# Editing a nanobody against an Alicyclobacillus OmpR/PhoB-type domain

A helical tyrosine of the target lay between two loops of the starting nanobody, touched by both CDR2 and CDR3. Around it spread a largely hydrophobic surface of leucines, phenylalanines, valines and methionines. The target was an OmpR/PhoB-type domain-containing protein from Alicyclobacillus, possibly just one domain of it.

Target sequence: MRSGKEILLSDMEFRLLDELFRKRNQIVPTSDLIYALWNTVPTACRANLANLIYRLRNHLGDRSLIVSVHGVGYMLRVSQDYLERIVNQMVTMVVA

Starting nanobody (VHH): QVQLVESGGGLVQAGGSLRLSCAVSGRTSSIIAMGWFRQAPGKEREFVATIVWFFGVTLYADSVKGRFTISRDTAKNMVFLQMNSLKIEDTALYYCAVQLRPPGSSPYSKDGEIYWGQGTQVTVSS

Every structure and outcome here was computed, and none was measured. Numbering runs sequentially along each chain and follows no antibody scheme. A script made each design by editing the parent sequence, meaning the best nanobody up to that point.

## Design 1: Ser29Asp, Phe55Tyr, Gly112Lys

In the binder, Ser29 of CDR1 had no regular partner, and the backbone of Gly112 in CDR3 hydrogen-bonded to target Gln89. Phe55 of CDR2 sat among target Leu17, Phe21, Leu76, Val78, Tyr82 and Leu83. Predicted binding was reduced, and the complex could not be modelled reliably. A hydroxyl in that greasy pocket may have been costly, though replacing the flexible glycine could also have mattered.

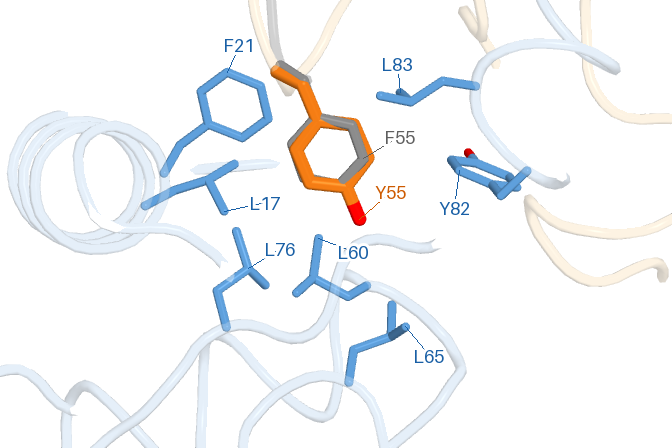
Phe55Tyr, with the old side chain gray, the new one orange, and target residues including Leu17, Phe21 and Tyr82 blue. Each close-up shows one of several predicted models, with close polar atoms joined by dashes; the text counts only contacts that most of the models share.

## Design 2: Ser29Glu

This edit put an acid at Ser29, which had no lasting hold on the target. Predicted binding was essentially unchanged, and the edit was not kept. The glutamate only grazed target His59 and probably stayed mostly in solvent. Binder Tyr108 lost its backbone hydrogen bond to target Arg85 at no evident cost.

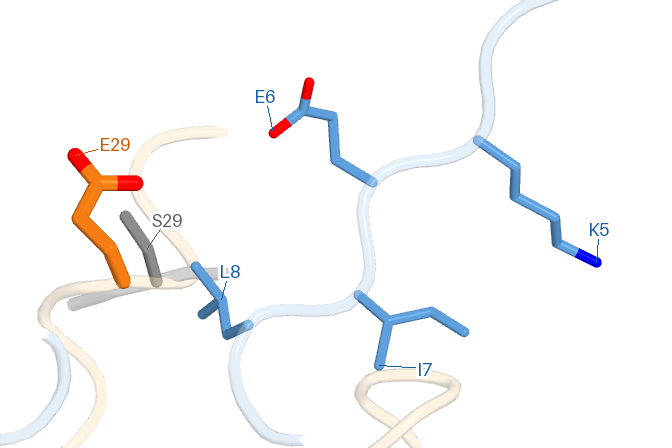
Ser29Glu with target Lys5, Glu6, Ile7 and Leu8.

## Design 3: Leu59Trp, Lys110Gln, Asp111Ser

Leu59 of CDR2 rested on target Val87. In CDR3, Lys110 brushed target Arg85 and Gln89, and Asp111 brushed Gln89. The design was predicted to bind about as well as the parent sequence, which stayed in place. Trp59 still met Val87, now joined by binder Thr50, and Gln110 lay against target Tyr82 and Arg85. The Tyr108 backbone bond was again lost, so small gains and losses may have cancelled.

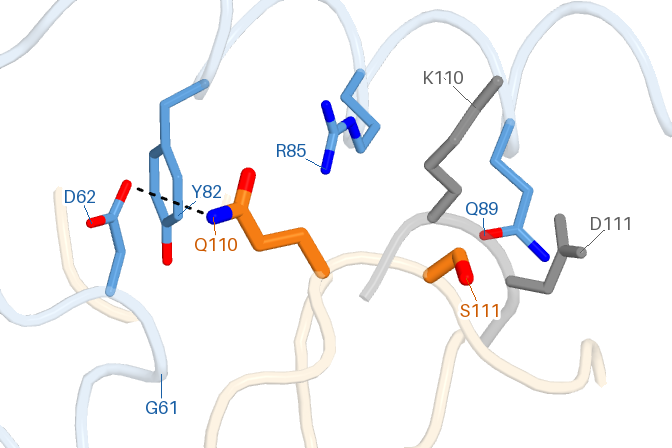
Lys110Gln and Asp111Ser near target Tyr82, Arg85 and Gln89, with the old binder laid onto the new pose.

## Design 4: Phe54Ile

The ring of Phe54 in CDR2 nestled against target Phe14, Leu17 and Leu60. With isoleucine there, the nanobody was a poorer predicted binder and had no convincing placement. Hydrophobicity alone seemed insufficient, perhaps because a short, branched side chain could not span the patch as a flat ring did.

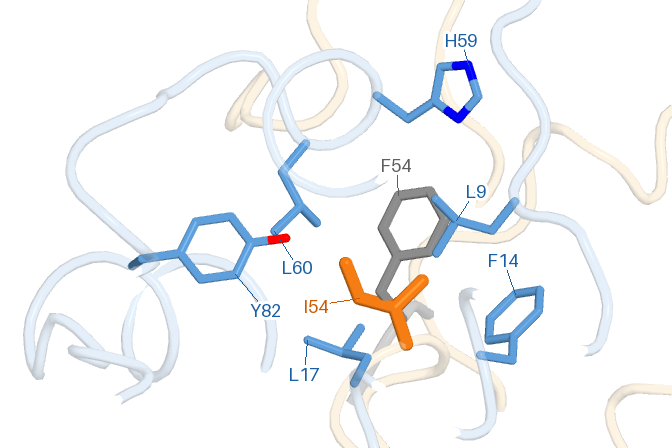
Phe54Ile with target Phe14, Leu17 and Leu60.

## Design 5: Phe55Trp, Ser106Thr, Pro107Ala

Phe55 occupied the pocket around target Phe21 and Tyr82. In CDR3, Ser106 skimmed target Asp62, and Pro107 leaned on target Gly61 and Asp62. The predicted effect was negative, and no dependable binding mode emerged. The indole may have been too large for the pocket, but losing the proline could equally have loosened CDR3.

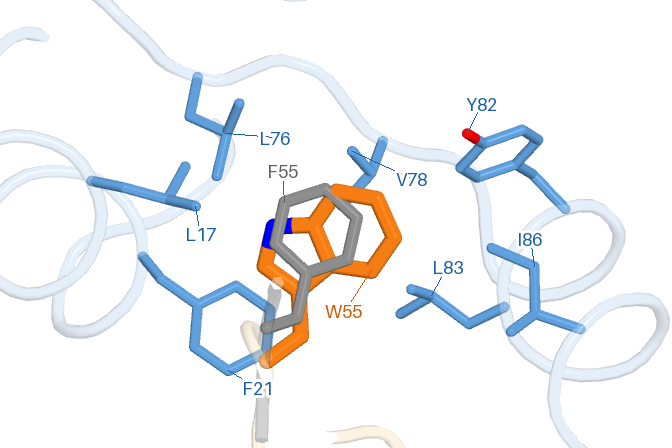
Phe55Trp among target Leu17, Phe21, Leu76, Val78 and Tyr82.

## Design 6: Arg101Tyr, Ser106Lys, Tyr108Phe

Within CDR3, Arg101 made glancing contact with target Leu60, as Ser106 did with target Asp62. Tyr108 lay on target Tyr82 and bonded through its backbone to target Arg85. The design was predicted to bind more weakly. Its position on the target was uncertain, so the missing Tyr108 hydroxyl could not be separated from the relocated positive charge as a cause.

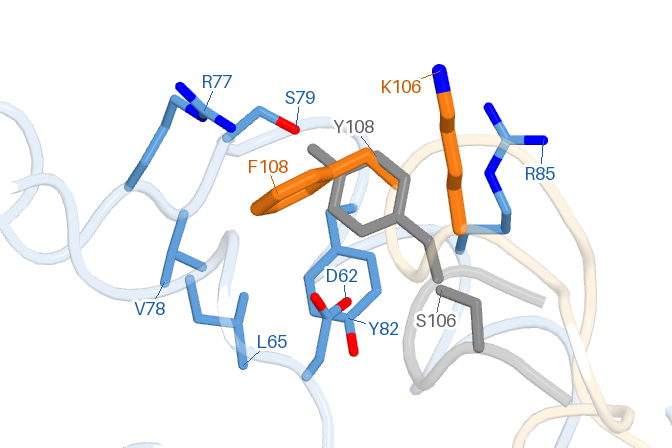
Tyr108Phe and Ser106Lys with target Asp62, Tyr82 and Arg85.

## Design 7: Ser106Gly

Ser106, in marginal contact with target Asp62, gave up its side chain. Predicted binding stayed about the same, and the edit was set aside. Gly106 had no consistent partner, binder Ser29 settled against target Ile7, and the Tyr108 backbone bond disappeared once more. Neither that bond nor the Ser106 side chain appeared to contribute much.

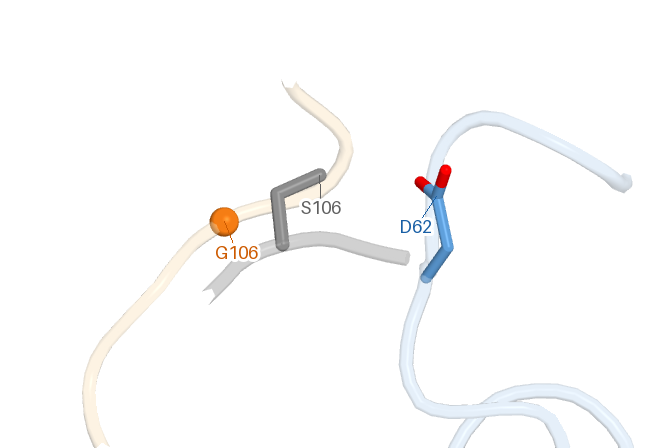
Ser106Gly beside target Asp62.

## Design 8: Thr28Arg, Arg101His, Tyr108Trp

Thr28 of CDR1 had no stable contact, Arg101 just reached target Leu60, and Tyr108 engaged target Tyr82 and Arg85. This combination was predicted to bind worse, leaving the starting nanobody as the parent sequence. There was no trustworthy complex to inspect. Tryptophan at 108 was a plausible culprit, since it put a bulkier ring in the most engaged of these positions.

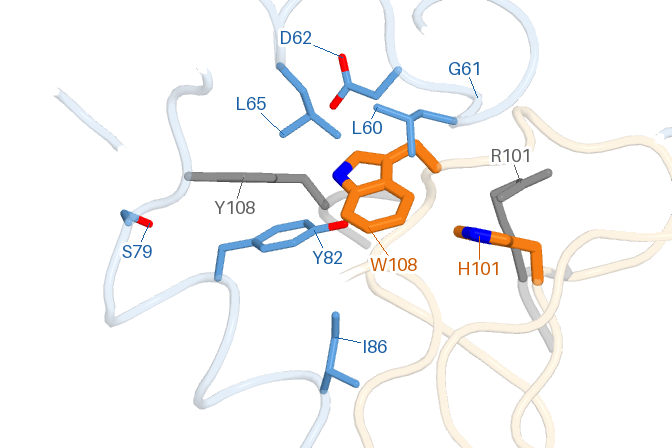
Tyr108Trp and Arg101His laid onto the earlier pose, with target Leu60, Asp62, Tyr82 and Ile86.

## Design 9: Ser29Glu, Ala33Thr, Pro107Met

Ser29 lacked a steady partner, Ala33 of CDR1 sat against target Met90, and Pro107 rested on the target's Gly61–Asp62 loop. Predicted binding was improved, and this design became the parent sequence.

Met107 reached target Leu60 and Ile86, and its backbone hydrogen-bonded to target Gln89. Thr33 lightly touched Ile86 and Met90, while Glu29 grazed target His59. CDR2 shifted too: Thr50, Val52 and Val57 gathered on target Val87, while Thr50 left target Met90, Phe55 left target Val78 and Val57 left target Leu83.

A flexible, nonpolar methionine bridging hydrophobic side chains was an attractive explanation, especially as Ser29Glu had been neutral alone. Its effect was never separated from that of Ala33Thr, however.

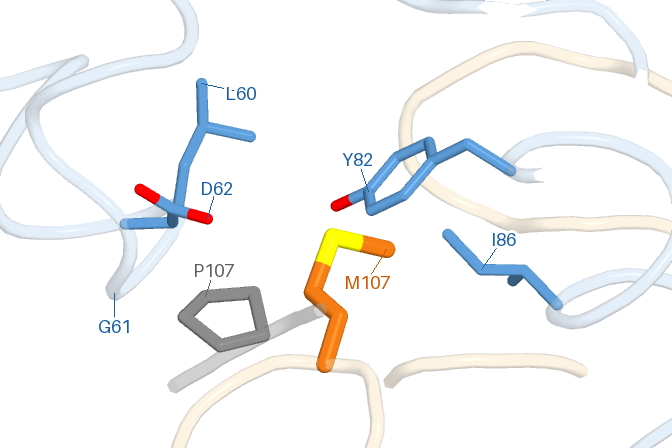
Pro107Met with target Leu60, Gly61, Asp62, Tyr82 and Ile86.

## Design 10: Glu29Thr, Ser106Phe, Gly112Tyr

The binder's Glu29, Ser106 and Gly112 made only faint contact, with target His59, Gly61 and Met93 respectively. Predicted binding was greatly reduced, with no credible docking. The aromatic rings may not have fitted where CDR3 had carried small residues, since a position can shape a loop while hardly meeting the target.

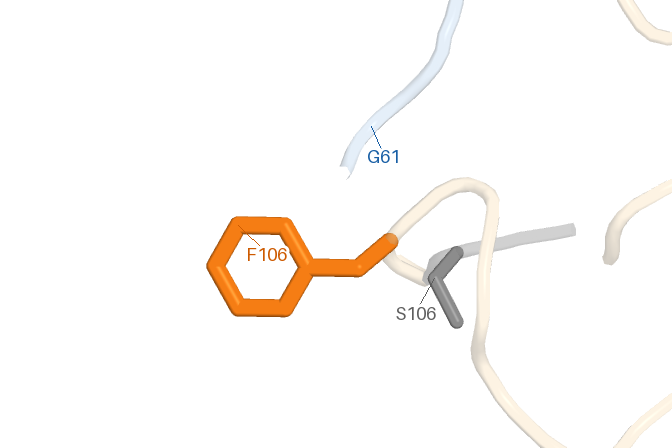
Ser106Phe laid onto the earlier pose beside target Gly61.

## Design 11: Thr33Leu, Met34Phe, Ser105Arg

Thr33 skimmed target Ile86 and Met90, its neighbour Met34 skimmed Met90, and Ser105 of CDR3 just met target Gly61. The result was a far poorer predicted binder that could not be placed with confidence. Every edit added bulk. The residue at 34 usually points into a nanobody's core, so crowding beneath the loops was one possible cause.

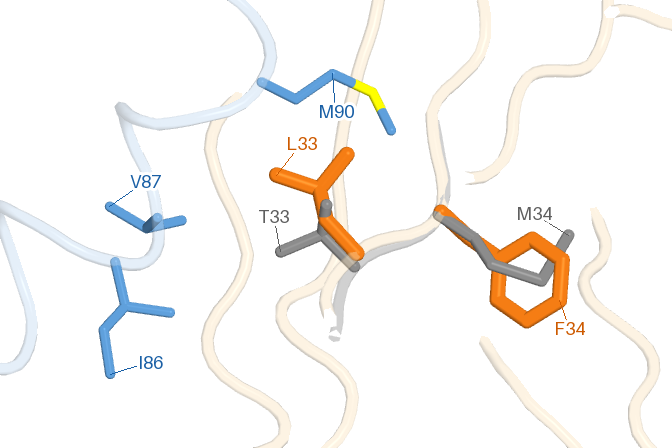
Thr33Leu and Met34Phe laid onto the earlier pose, with target Ile86, Val87 and Met90.

## Design 12: Leu59Val

In this parent sequence, Leu59 lay against target Asn88. Shortening it had a negative predicted effect. Val59 contacted target Val87 instead, and binder Val52 and Val57 lost their hold on that residue. Binder Gln99 also stopped packing against target Gln89, although Phe55 regained target Val78. Since tryptophan had been tolerated in design 3, position 59 may have needed more reach than valine offered.

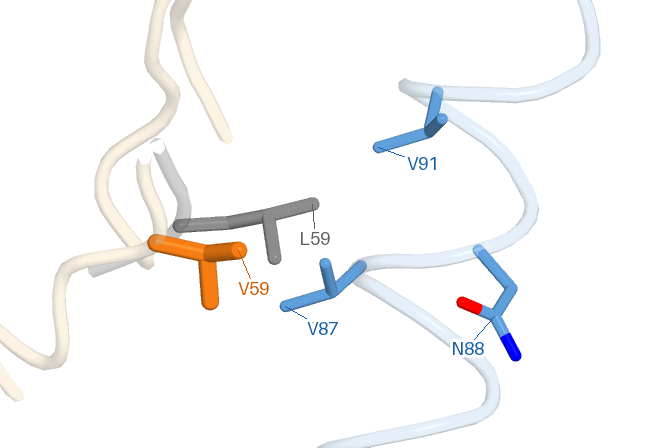
Leu59Val with target Val87, Asn88 and Val91.

## Design 13: Ile32Asn, Trp53Phe, Phe54Tyr

Ile32 of CDR1 brushed target Ile86 and Gln89. Trp53 of CDR2 leaned on target Phe14, and Phe54 covered target Phe14, Leu17, His59 and Leu60. The nanobody was predicted to bind more weakly.

Asn32 and Phe53 held no persistent contacts, and Tyr54 lay only on target Leu9 and Phe14. In CDR3, Gln99 left target Met93, Met107 left Ile86, and Arg101 lost a hydrogen bond to the His59 backbone. The new hydroxyl may have kept the ring at 54 away from Leu17 and Leu60, though either companion edit could have shared the blame.

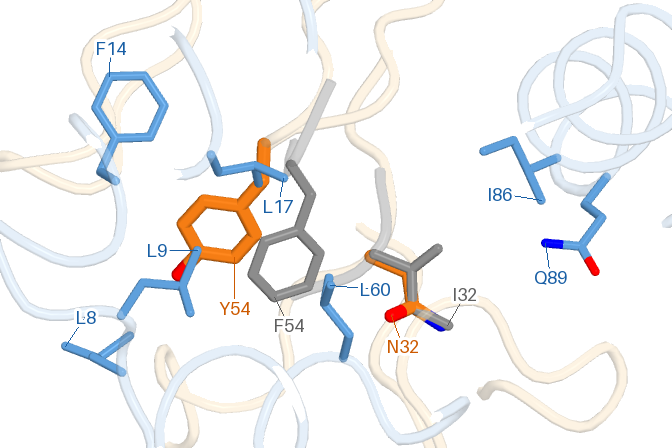
Phe54Tyr and Ile32Asn with target Leu9, Phe14, Leu17, Ile86 and Gln89.

## Design 14: Tyr108Phe

Tyr108 was now tucked against target Tyr82, Arg85 and Ile86, hydrogen-bonding to Arg85 and to the Tyr82 backbone. Removing just its hydroxyl sharply reduced predicted binding and left no well-defined complex. The hydroxyl probably helped anchor CDR3 on this target helix. That reading also fitted designs 6 and 8, where the tyrosine had been replaced alongside other edits.

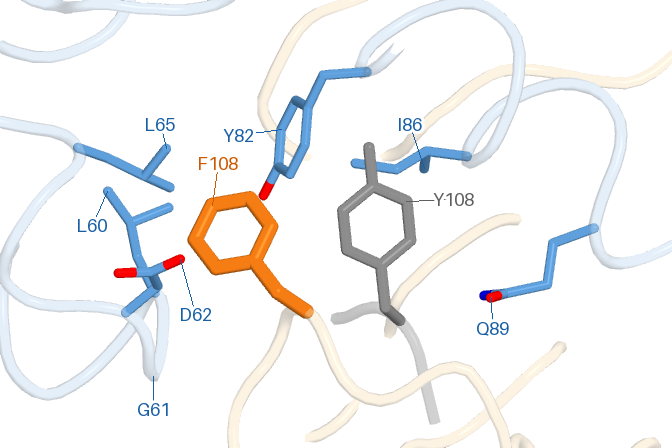
Tyr108Phe laid onto the earlier pose, with target Leu60, Tyr82, Ile86 and Gln89.

## Design 15: Thr28Tyr, Ile32Thr, Gln99Thr

Thr28 had no regular partner, and Ile32 lightly met target Ile86 and Gln89. Gln99 hydrogen-bonded to Gln89 and lay against both it and target Met93. The design was predicted to bind more tightly, and all its edits passed into the parent sequence.

Tyr28 reached target Gly4 and Lys5, while Thr32 kept the same light contacts. Thr99 preserved the Gln89 bond and rested on target Met90 and Met93, and binder Phe54 slipped off target His59. Threonine may have suited position 99 by offering a hydroxyl to the glutamine and a methyl to the methionines, but no edit was tested alone.

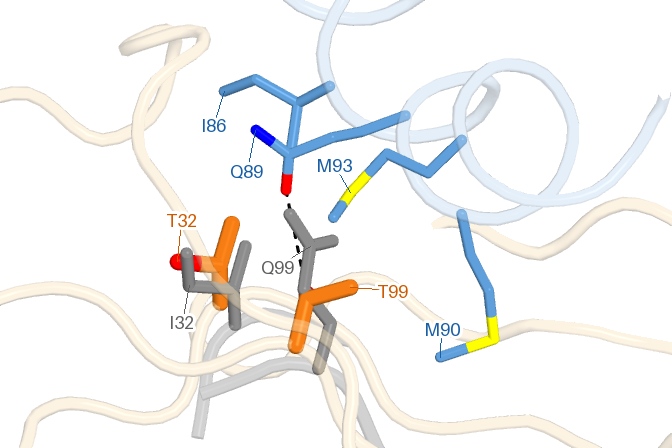
Gln99Thr and Ile32Thr with target Ile86, Gln89, Met90 and Met93.

## Design 16: Tyr28Arg

Tyr28 lay on Gly4 and Lys5 near the target's N-terminus. Arginine made a better predicted binder and was carried forward. It only grazed target Ile7, but binder Phe54 recovered target His59 and Phe55 gained target Leu60. The arginine's own contacts did not explain the gain; releasing the N-terminal segment perhaps let CDR2 seat more fully. Design 8 had also contained Arg28, but in another background and with Arg101 and Tyr108 replaced.

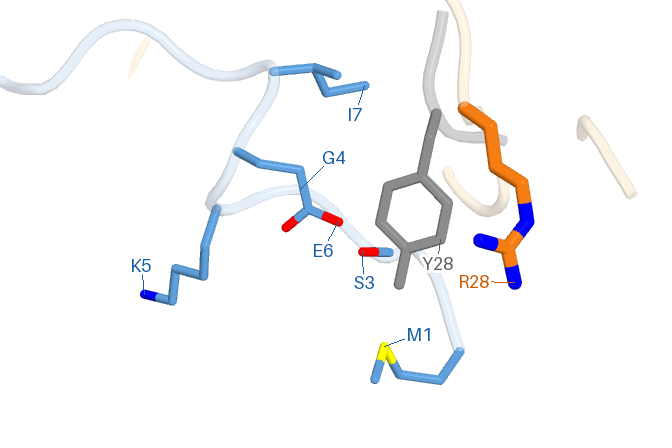
Tyr28Arg with target Gly4, Lys5, Glu6 and Ile7.

## Design 17: Arg27Asn, Leu59Asn, Ala97Phe

Arg27 of CDR1 skimmed target Ile7 and Leu8, Leu59 rested on target Asn88, and Ala97 at the base of CDR3 met target Met90. The predicted effect was strongly negative, and no reliable arrangement was found. A phenylalanine may have overfilled the space beside Met90, and asparagine at 59 would have given up nonpolar surface, but their shares remained unknown.

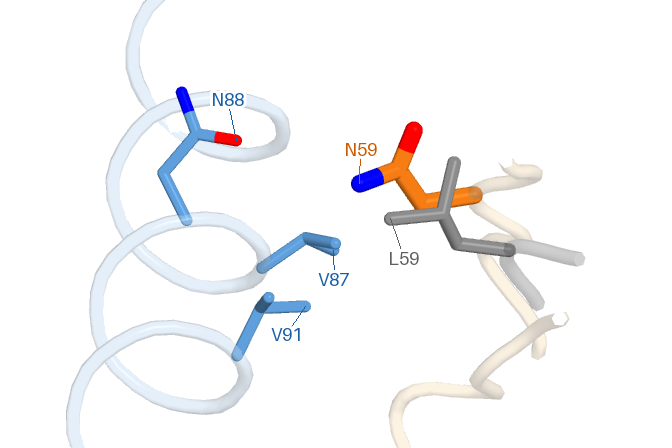
Leu59Asn with target Val87, Asn88 and Val91.

## Design 18: Phe54Ile

Phe54 by now spanned target Leu9, Phe14, Leu17, His59 and Leu60. The isoleucine variant was predicted to bind worse and was dropped. Ile54 retained Leu9, Phe14 and Leu17 but missed His59 and Leu60. Binder Phe55 also left Leu60, and Arg101 lost its hydrogen bond to that residue's backbone, although Met107 gained target Tyr82. As in design 4, the ring's reach seemed to matter.

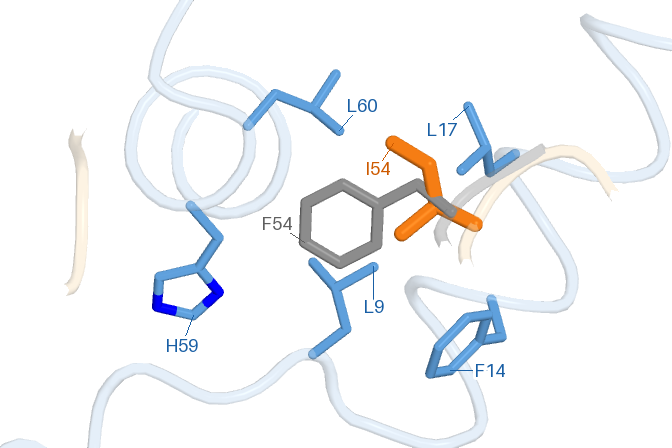
Phe54Ile with target Leu9, Phe14, Leu17, His59 and Leu60.

## The resulting nanobody

Design 16 was the best overall and was predicted to bind far better than the start, with a confidently modelled interface. It carried Thr28Arg, Ser29Glu, Ile32Thr, Ala33Thr, Gln99Thr and Pro107Met.

Final sequence: QVQLVESGGGLVQAGGSLRLSCAVSGRRESITTMGWFRQAPGKEREFVATIVWFFGVTLYADSVKGRFTISRDTAKNMVFLQMNSLKIEDTALYYCAVTLRPPGSSMYSKDGEIYWGQGTQVTVSS

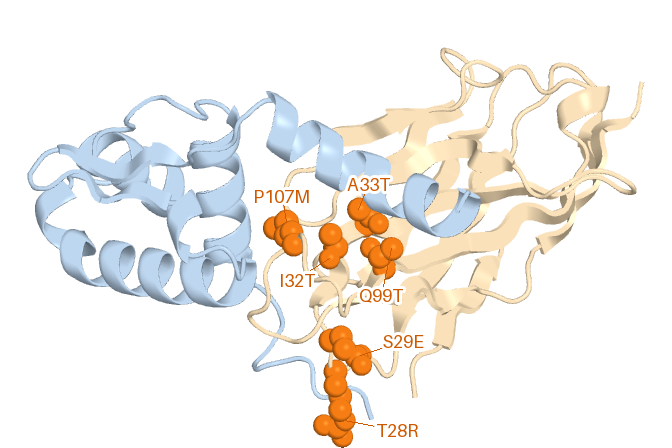
The whole final complex, with the target pale blue, the binder pale orange and side chains that differ from the start as orange spheres.

## What this target wanted from a binder

The predictions favored phenylalanines at binder positions 54 and 55, the first spanning target Phe14 to Leu60 and the second filling the pocket around target Phe21, Leu76 and Tyr82. They strongly favored tyrosine at 108 against target Tyr82, Arg85 and Ile86, although the final model showed packing there without the earlier hydrogen bonds.

Along the target helix from Val87 to Val94, the modelled interface was mostly nonpolar, involving binder Val52, Val57, Leu59, Ala97 and Ile114 and the framework rings Phe37, Phe47 and Trp116. Binder Arg101 added a hydrogen bond to the backbone of target Leu60. A flexible methionine at 107 and a compact threonine at 99 were favored only as parts of combined edits, whereas arginine at 28 beat tyrosine directly.

The predictions argued most clearly against removing the ring at 54, removing the hydroxyl at 108 or shortening Leu59. With less certainty, because the edits came in groups, they also disfavored a larger or more polar ring at 55 and added bulk at 33, 34, 97, 105, 106 and 112.